# Editing a nanobody against an SH3 domain-containing protein

The target is an SH3 domain-containing protein from leotiomyceta.

Target sequence, possibly one domain of the protein: MATPGDILVVVHEFQARSPDELTLARGERIELIESDQEFGDGWYLGRNIETNDSGLFPEGTQQPPPPPSC

Starting nanobody, numbered sequentially along the chain: QVQLVESGGGSVQAGGSLRLSCAASGNLFSFHRMGWFRQGPGKEREGVASIIVHDGNTYYTDSVKGRFTISQDNAKNTIYLQMNSLKPEDTAMYFCAGRMVVRDPSGQLRLKTYWGRGTQVTVSS

All structures and binding effects described here were computed, not measured.

## 1. I52Y

The first candidate put tyrosine in place of I52, a CDR2 residue resting against the target's W43. The predicted effect was an improvement, and it became the incumbent.

Y52 kept that packing and added a hydrogen bond to W43, while the binder's R99 gained contacts with the target's D41 and W43. An aromatic ring probably complemented the tryptophan better than isoleucine had.

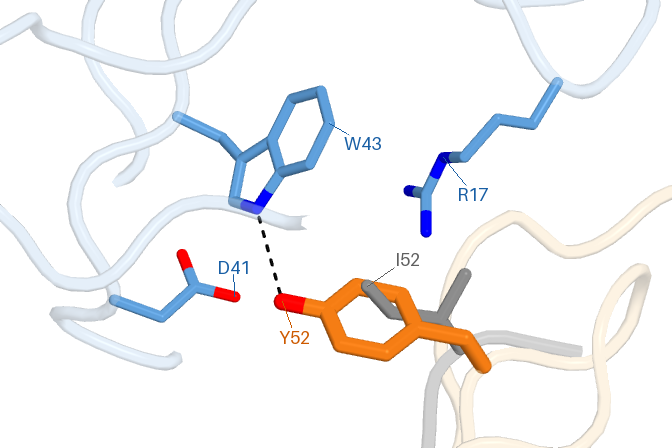
I52Y beside the target's R17, D41 and W43, with the old side chain gray, the new one orange and target residues blue. Here and below, any dashes link polar atoms that lie close in one sampled model; the text counts only contacts that most of the models share.

## 2. R33K

R33, in CDR1, lay against the target's F39 and D41 and formed a salt bridge with D41. Once R33K was made, the modelled interaction was greatly strengthened, and the edit was carried forward.

K33 retained the F39 contact and the salt bridge. Elsewhere, the binder's A97 and T113 met F39, and its W115 hydrogen-bonded to the target's E38. The slimmer lysine may have let this face settle closer while preserving the charge.

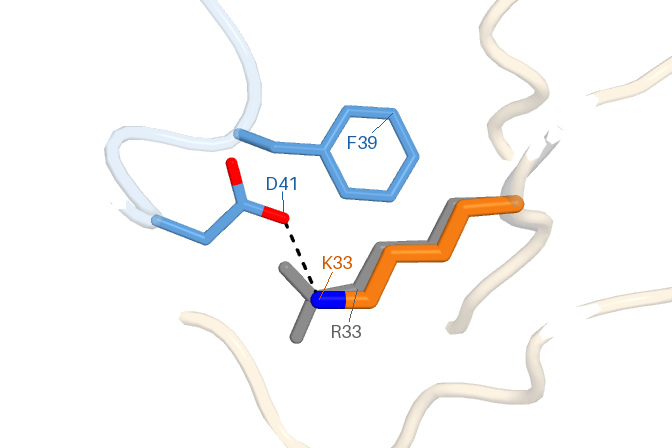
R33K with the target's F39 and D41.

## 3. R110F/L111A

In CDR3, R110 only grazed the target, whereas L111 packed against the target's E34, D36, L45 and L56 and made a backbone hydrogen bond to E34. Carrying R110F/L111A, the predicted complex appeared far less stable than the incumbent.

F110 remained peripheral, and A111 kept only the backbone bond. Stripping the hydrophobic side chain from 111 is the likelier cause, though the edits were not tested separately.

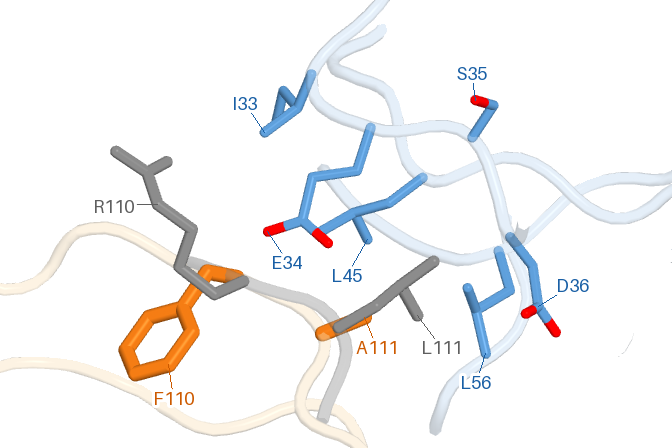
R110F/L111A near the target's I33, E34, S35, D36, L45 and L56.

## 4. V101L/L111I

These CDR3 edits replaced V101 and L111, which both touched the target's L45 and L56. The models pointed to a probable improvement, making this the new incumbent.

L101 reached the target's D20 as well, and I111 preserved the leucine's contacts. The pair may have fitted the hydrophobic patch more snugly, but neither edit can be credited alone.

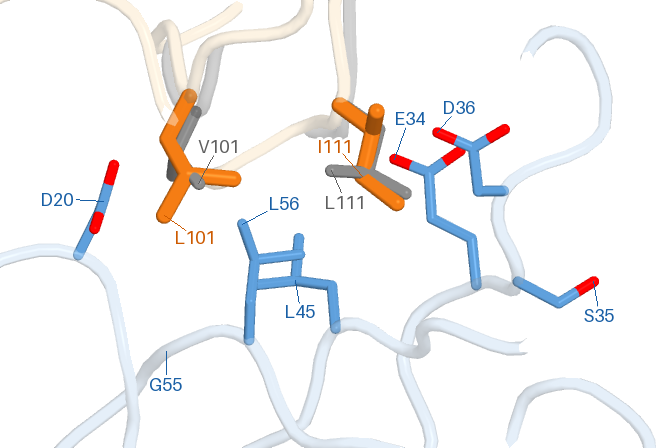
V101L/L111I with the target's D20, E34, D36, L45 and L56.

## 5. Y52E/I111L

This candidate replaced Y52, the partner of the target's W43, and restored leucine at 111, over the target's L45 and L56. With Y52E/I111L in place, the computed interaction was severely undermined.

L111 touched the same residues as isoleucine. E52 formed a salt bridge with the target's R17, but abandoned W43 and sat near the negatively charged E21. Lost packing and repulsion at 52 are plausible causes, although the reversal at 111 may have contributed.

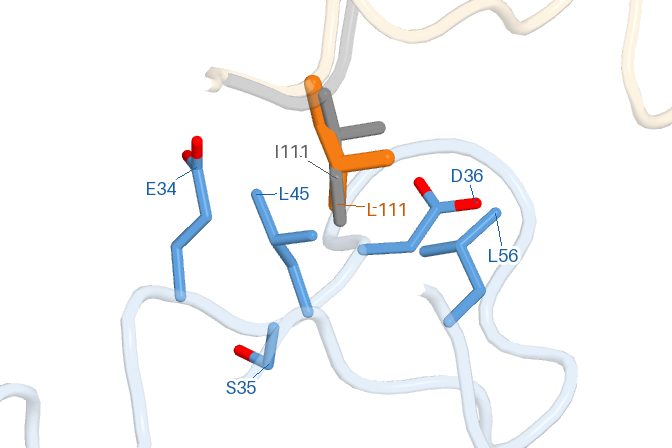
I111L with the target's E34, S35, D36, L45 and L56.

## 6. I111K

I111 covered the target's E34, D36, L45 and L56. With lysine there, the modelled complex looked much less stable than the incumbent.

K111 kept most of that packing and hydrogen-bonded to the backbone of the target's S35 and W43. However, both it and the binder's R99 lost touch with D36. Even on an acidic target, a charge beside these leucines probably cost more than the new bonds repaid.

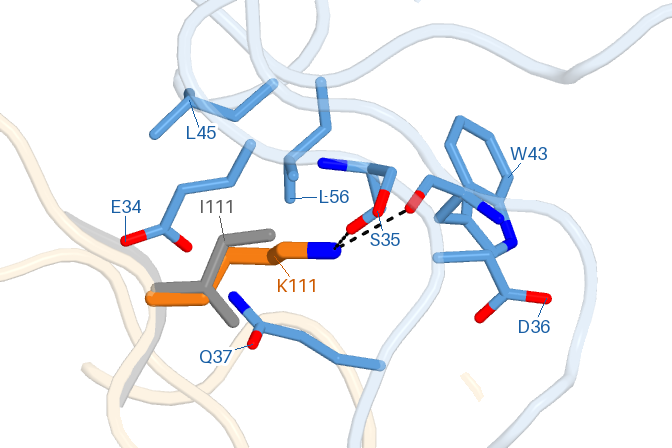
I111K among the target's E34, S35, D36, W43, L45 and L56.

## 7. G35L

The binder's G35, in CDR1, made only glancing contact with the target's F39. The prediction for G35L was a large impairment.

L35 packed against the target's E38 and the pose shifted, pulling the binder's H32 away from the target's D20 and E21. There was apparently no room for leucine in the original arrangement.

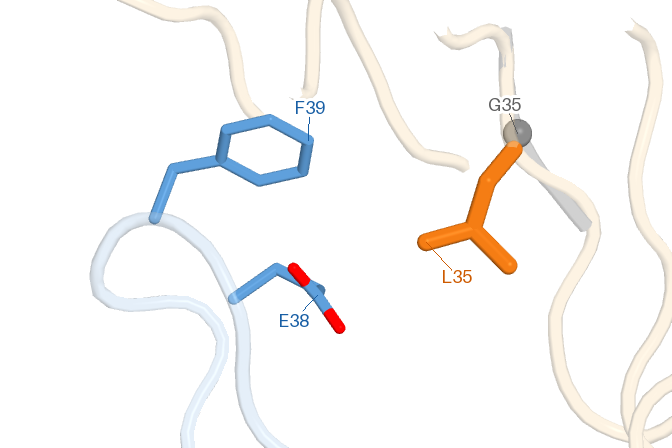
G35L near the target's E38 and F39, with the old binder laid onto the new pose.

## 8. Y52F

This edit removed the hydroxyl from Y52, which packed against the target's W43 and hydrogen-bonded to it. After Y52F, the predicted interaction was about as strong as in the incumbent, which stayed in place.

F52 lost the hydrogen bond but kept the packing, suggesting that the ring supplied most of tyrosine's benefit.

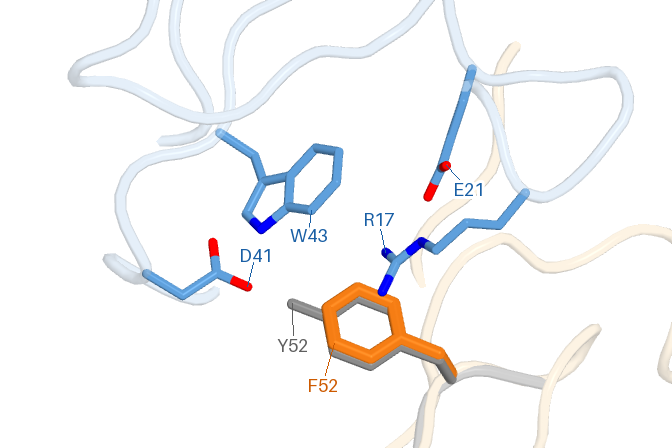
Y52F with the target's R17, E21, D41 and W43.

## 9. F31D

F31, in CDR1, just brushed the target's D20. Carrying F31D, the computed complex appeared far less stable than the incumbent.

D31 also only brushed D20, so the contacts do not explain the result. A negative charge near an acidic loop may have been unfavorable, or the phenylalanine may have supported CDR1's shape.

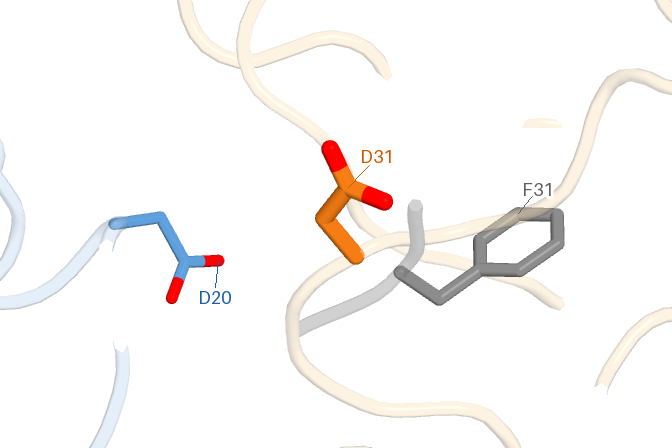
F31D beside the target's D20.

## 10. Y52V

Here a small, branched valine replaced the Y52 ring that lay against the target's W43. The models indicated a probable impairment.

V52 made no consistent contact with the target. It was presumably too short to reach the tryptophan.

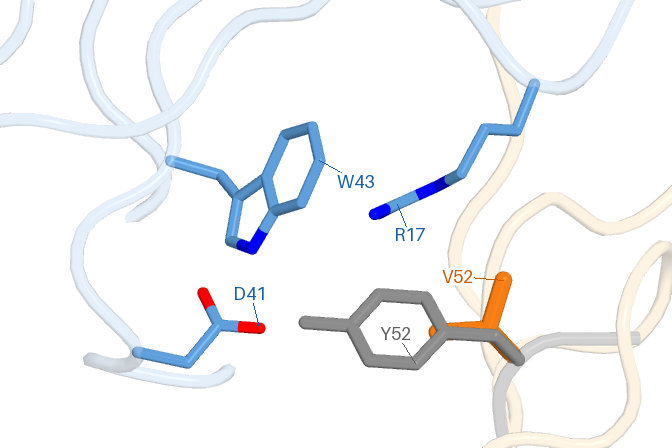
Y52V with the target's R17, D41 and W43.

## 11. H54Y

The binder's H54, in CDR2, rested on the target's S18 and P19. Once H54Y was made, the modelled interaction was essentially preserved, and the incumbent was retained.

Y54 touched the same residues. This stretch of loop seemed to accept either ring, offering nothing extra to the larger one.

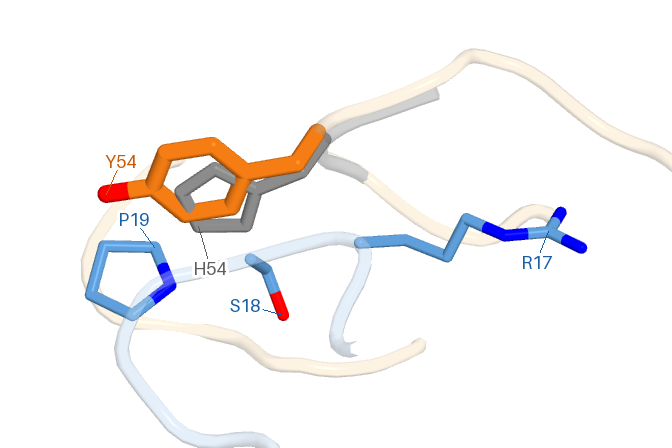
H54Y beside the target's R17, S18 and P19.

## 12. Y52M/R99V

Y52 contacted the target's W43. So did R99, in CDR3, which also packed against D36 and F39 and formed salt bridges with D36 and D41. With Y52M/R99V, the predicted complex looked less stable than the incumbent.

M52 still touched W43, without a hydrogen bond, while V99 reached only F39. Losing the arginine's charge and reach could account for the decline, but so could losing the ring at 52.

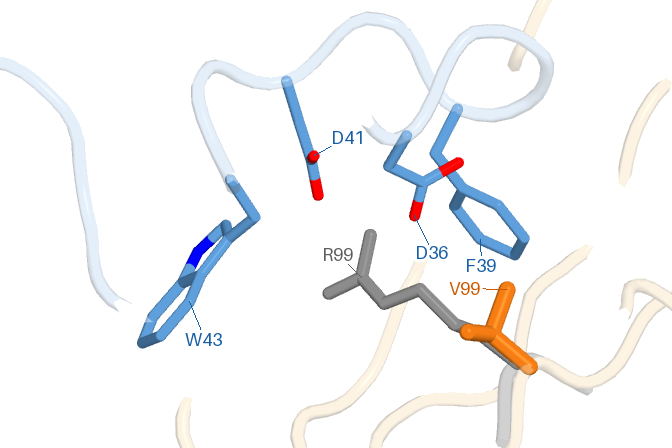
R99V with the target's D36, F39, D41 and W43.

## 13. D55Y/I111H

The binder's D55, in CDR2, formed a salt bridge with the target's R17, and I111 lay across the patch around L45 and L56. Together, D55Y/I111H were predicted to impair binding substantially.

Y55 traded the salt bridge for packing on R17 and a hydrogen bond to the target's E21. H111 added a hydrogen bond to E34 but lost D36. Either the missing charge pair or a polar ring on the hydrophobic patch could have been responsible.

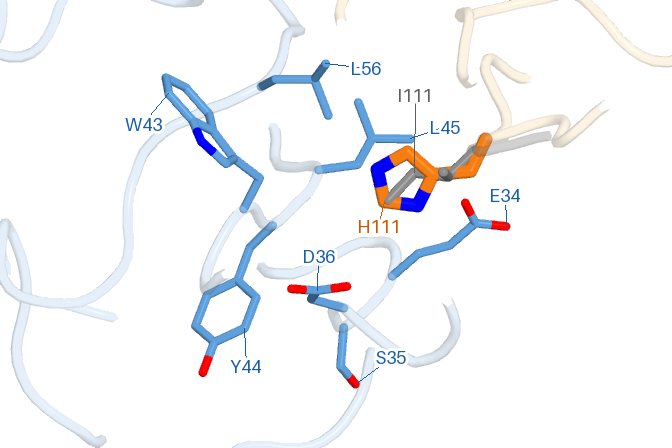
I111H among the target's E34, D36, W43, L45 and L56.

## 14. R99K

R99 paired with the target's D36 and D41 while lying against F39 and W43. Once it became lysine, the computed interaction was weakened.

K99 kept the salt bridges and the F39 contact but no longer touched W43. Charge alone seemed insufficient, perhaps because arginine's broad, flat guanidinium group also packs well against tryptophan.

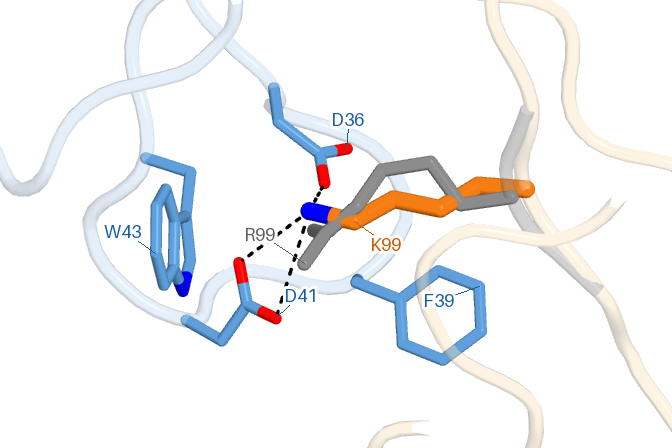
R99K with the target's D36, F39, D41 and W43.

## 15. D55E/R99Q

This candidate changed two salt-bridging residues: D55, opposite the target's R17, and R99, opposite D36 and D41. Carrying D55E/R99Q, the modelled complex appeared much less stable than the incumbent.

E55 still paired with R17 but came close to the target's like-charged E21. Q99 hydrogen-bonded to D36 and touched F39, giving up the salt bridges and W43. Repulsion and lost attraction may have compounded each other.

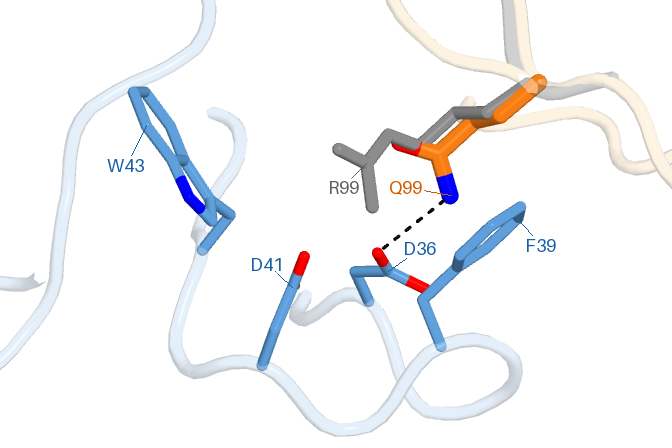
R99Q with the target's D36, F39, D41 and W43.

## 16. A97M

A97, at the base of CDR3, sat against the target's F39. The computed outcome of A97M was a large impairment.

M97 touched both E38 and F39, but the binder's T113 lost its contact with F39. The longer side chain probably crowded a space that alanine already filled.

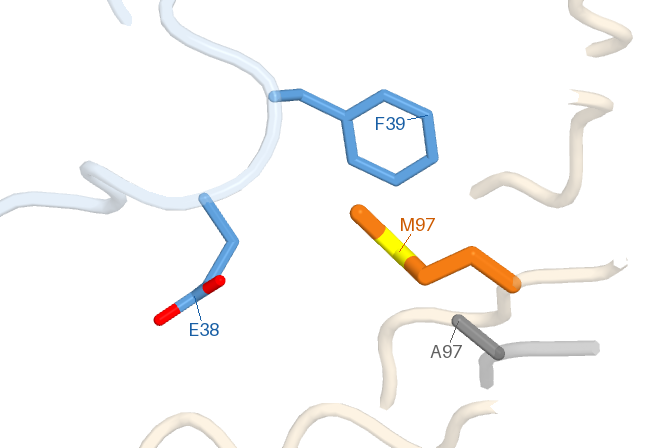
A97M beside the target's E38 and F39.

## 17. G35P/R110S

The binder's G35 lightly touched the target's F39, and R110 skimmed the target's I33, E34 and L45. Once G35P/R110S was made, the predicted interaction was greatly undermined.

S110 stayed marginal, and P35 had no lasting target contact. The pose shifted, separating the binder's H32 from E21 and its K33 from F39. The resemblance to G35L points toward position 35, though R110S cannot be excluded.

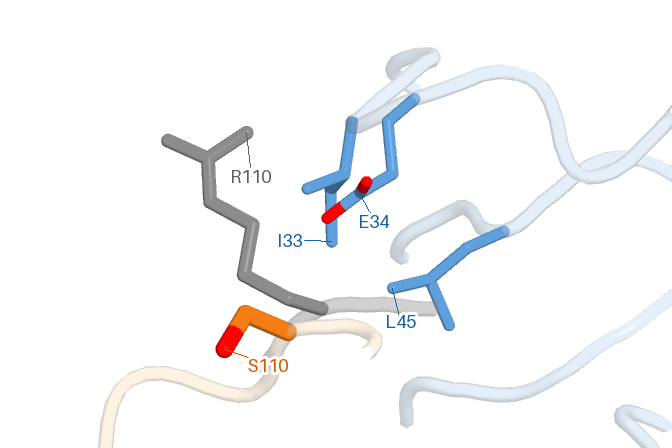
R110S near the target's I33, E34 and L45.

## 18. R99T

Threonine replaced R99, which spanned the target's D36, F39, D41 and W43. Carrying R99T, the modelled complex appeared less stable than the incumbent.

T99 barely reached D36 and F39. The binder's K33 picked up a salt bridge with D36, but that apparently could not make up for the arginine's charge pairing and packing.

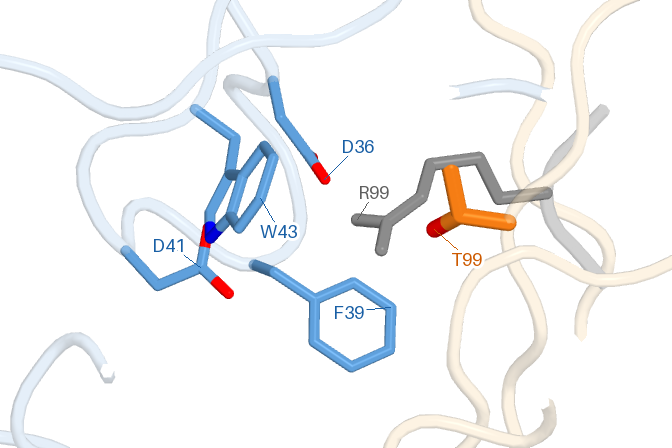
R99T with the target's D36, F39, D41 and W43.

## What this target wants from a binder

The best design was candidate 4, carrying R33K/I52Y/V101L/L111I. It was predicted to bind far better than the starting nanobody, with a confidently modelled interface.

Final sequence: QVQLVESGGGSVQAGGSLRLSCAASGNLFSFHKMGWFRQGPGKEREGVASIYVHDGNTYYTDSVKGRFTISQDNAKNTIYLQMNSLKPEDTAMYFCAGRMLVRDPSGQLRIKTYWGRGTQVTVSS

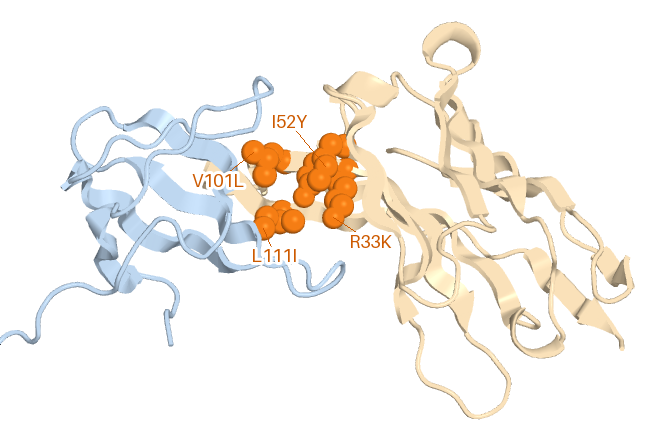
The final complex, with the target pale blue, the binder pale orange and side chains that differ from the start as orange spheres.

The predictions favor covering the target's exposed hydrophobic residues and pairing with the acids around them. Against the target's W43, binder position 52 did best with tyrosine or phenylalanine. Over L45 and L56, the preferred combination was aliphatic: leucine at 101 with isoleucine at 111. The target's D36, F39 and D41 were best served by lysine at 33 and arginine at 99, and the opposite choice was less favorable at each position.

Around this core, the binder's H32 engaged the target's D20, E21, W43 and L56, D55 paired with R17, and W115 hydrogen-bonded to E38, though their individual contributions were not isolated. Position 54 accepted histidine or tyrosine.

The models argue for keeping the binder's G35 and A97 small beside the target's F39. They also argue against shortening 52 or 99, putting a tiny or polar side chain at 111, and bringing new negative charge near the target's D20 and E21.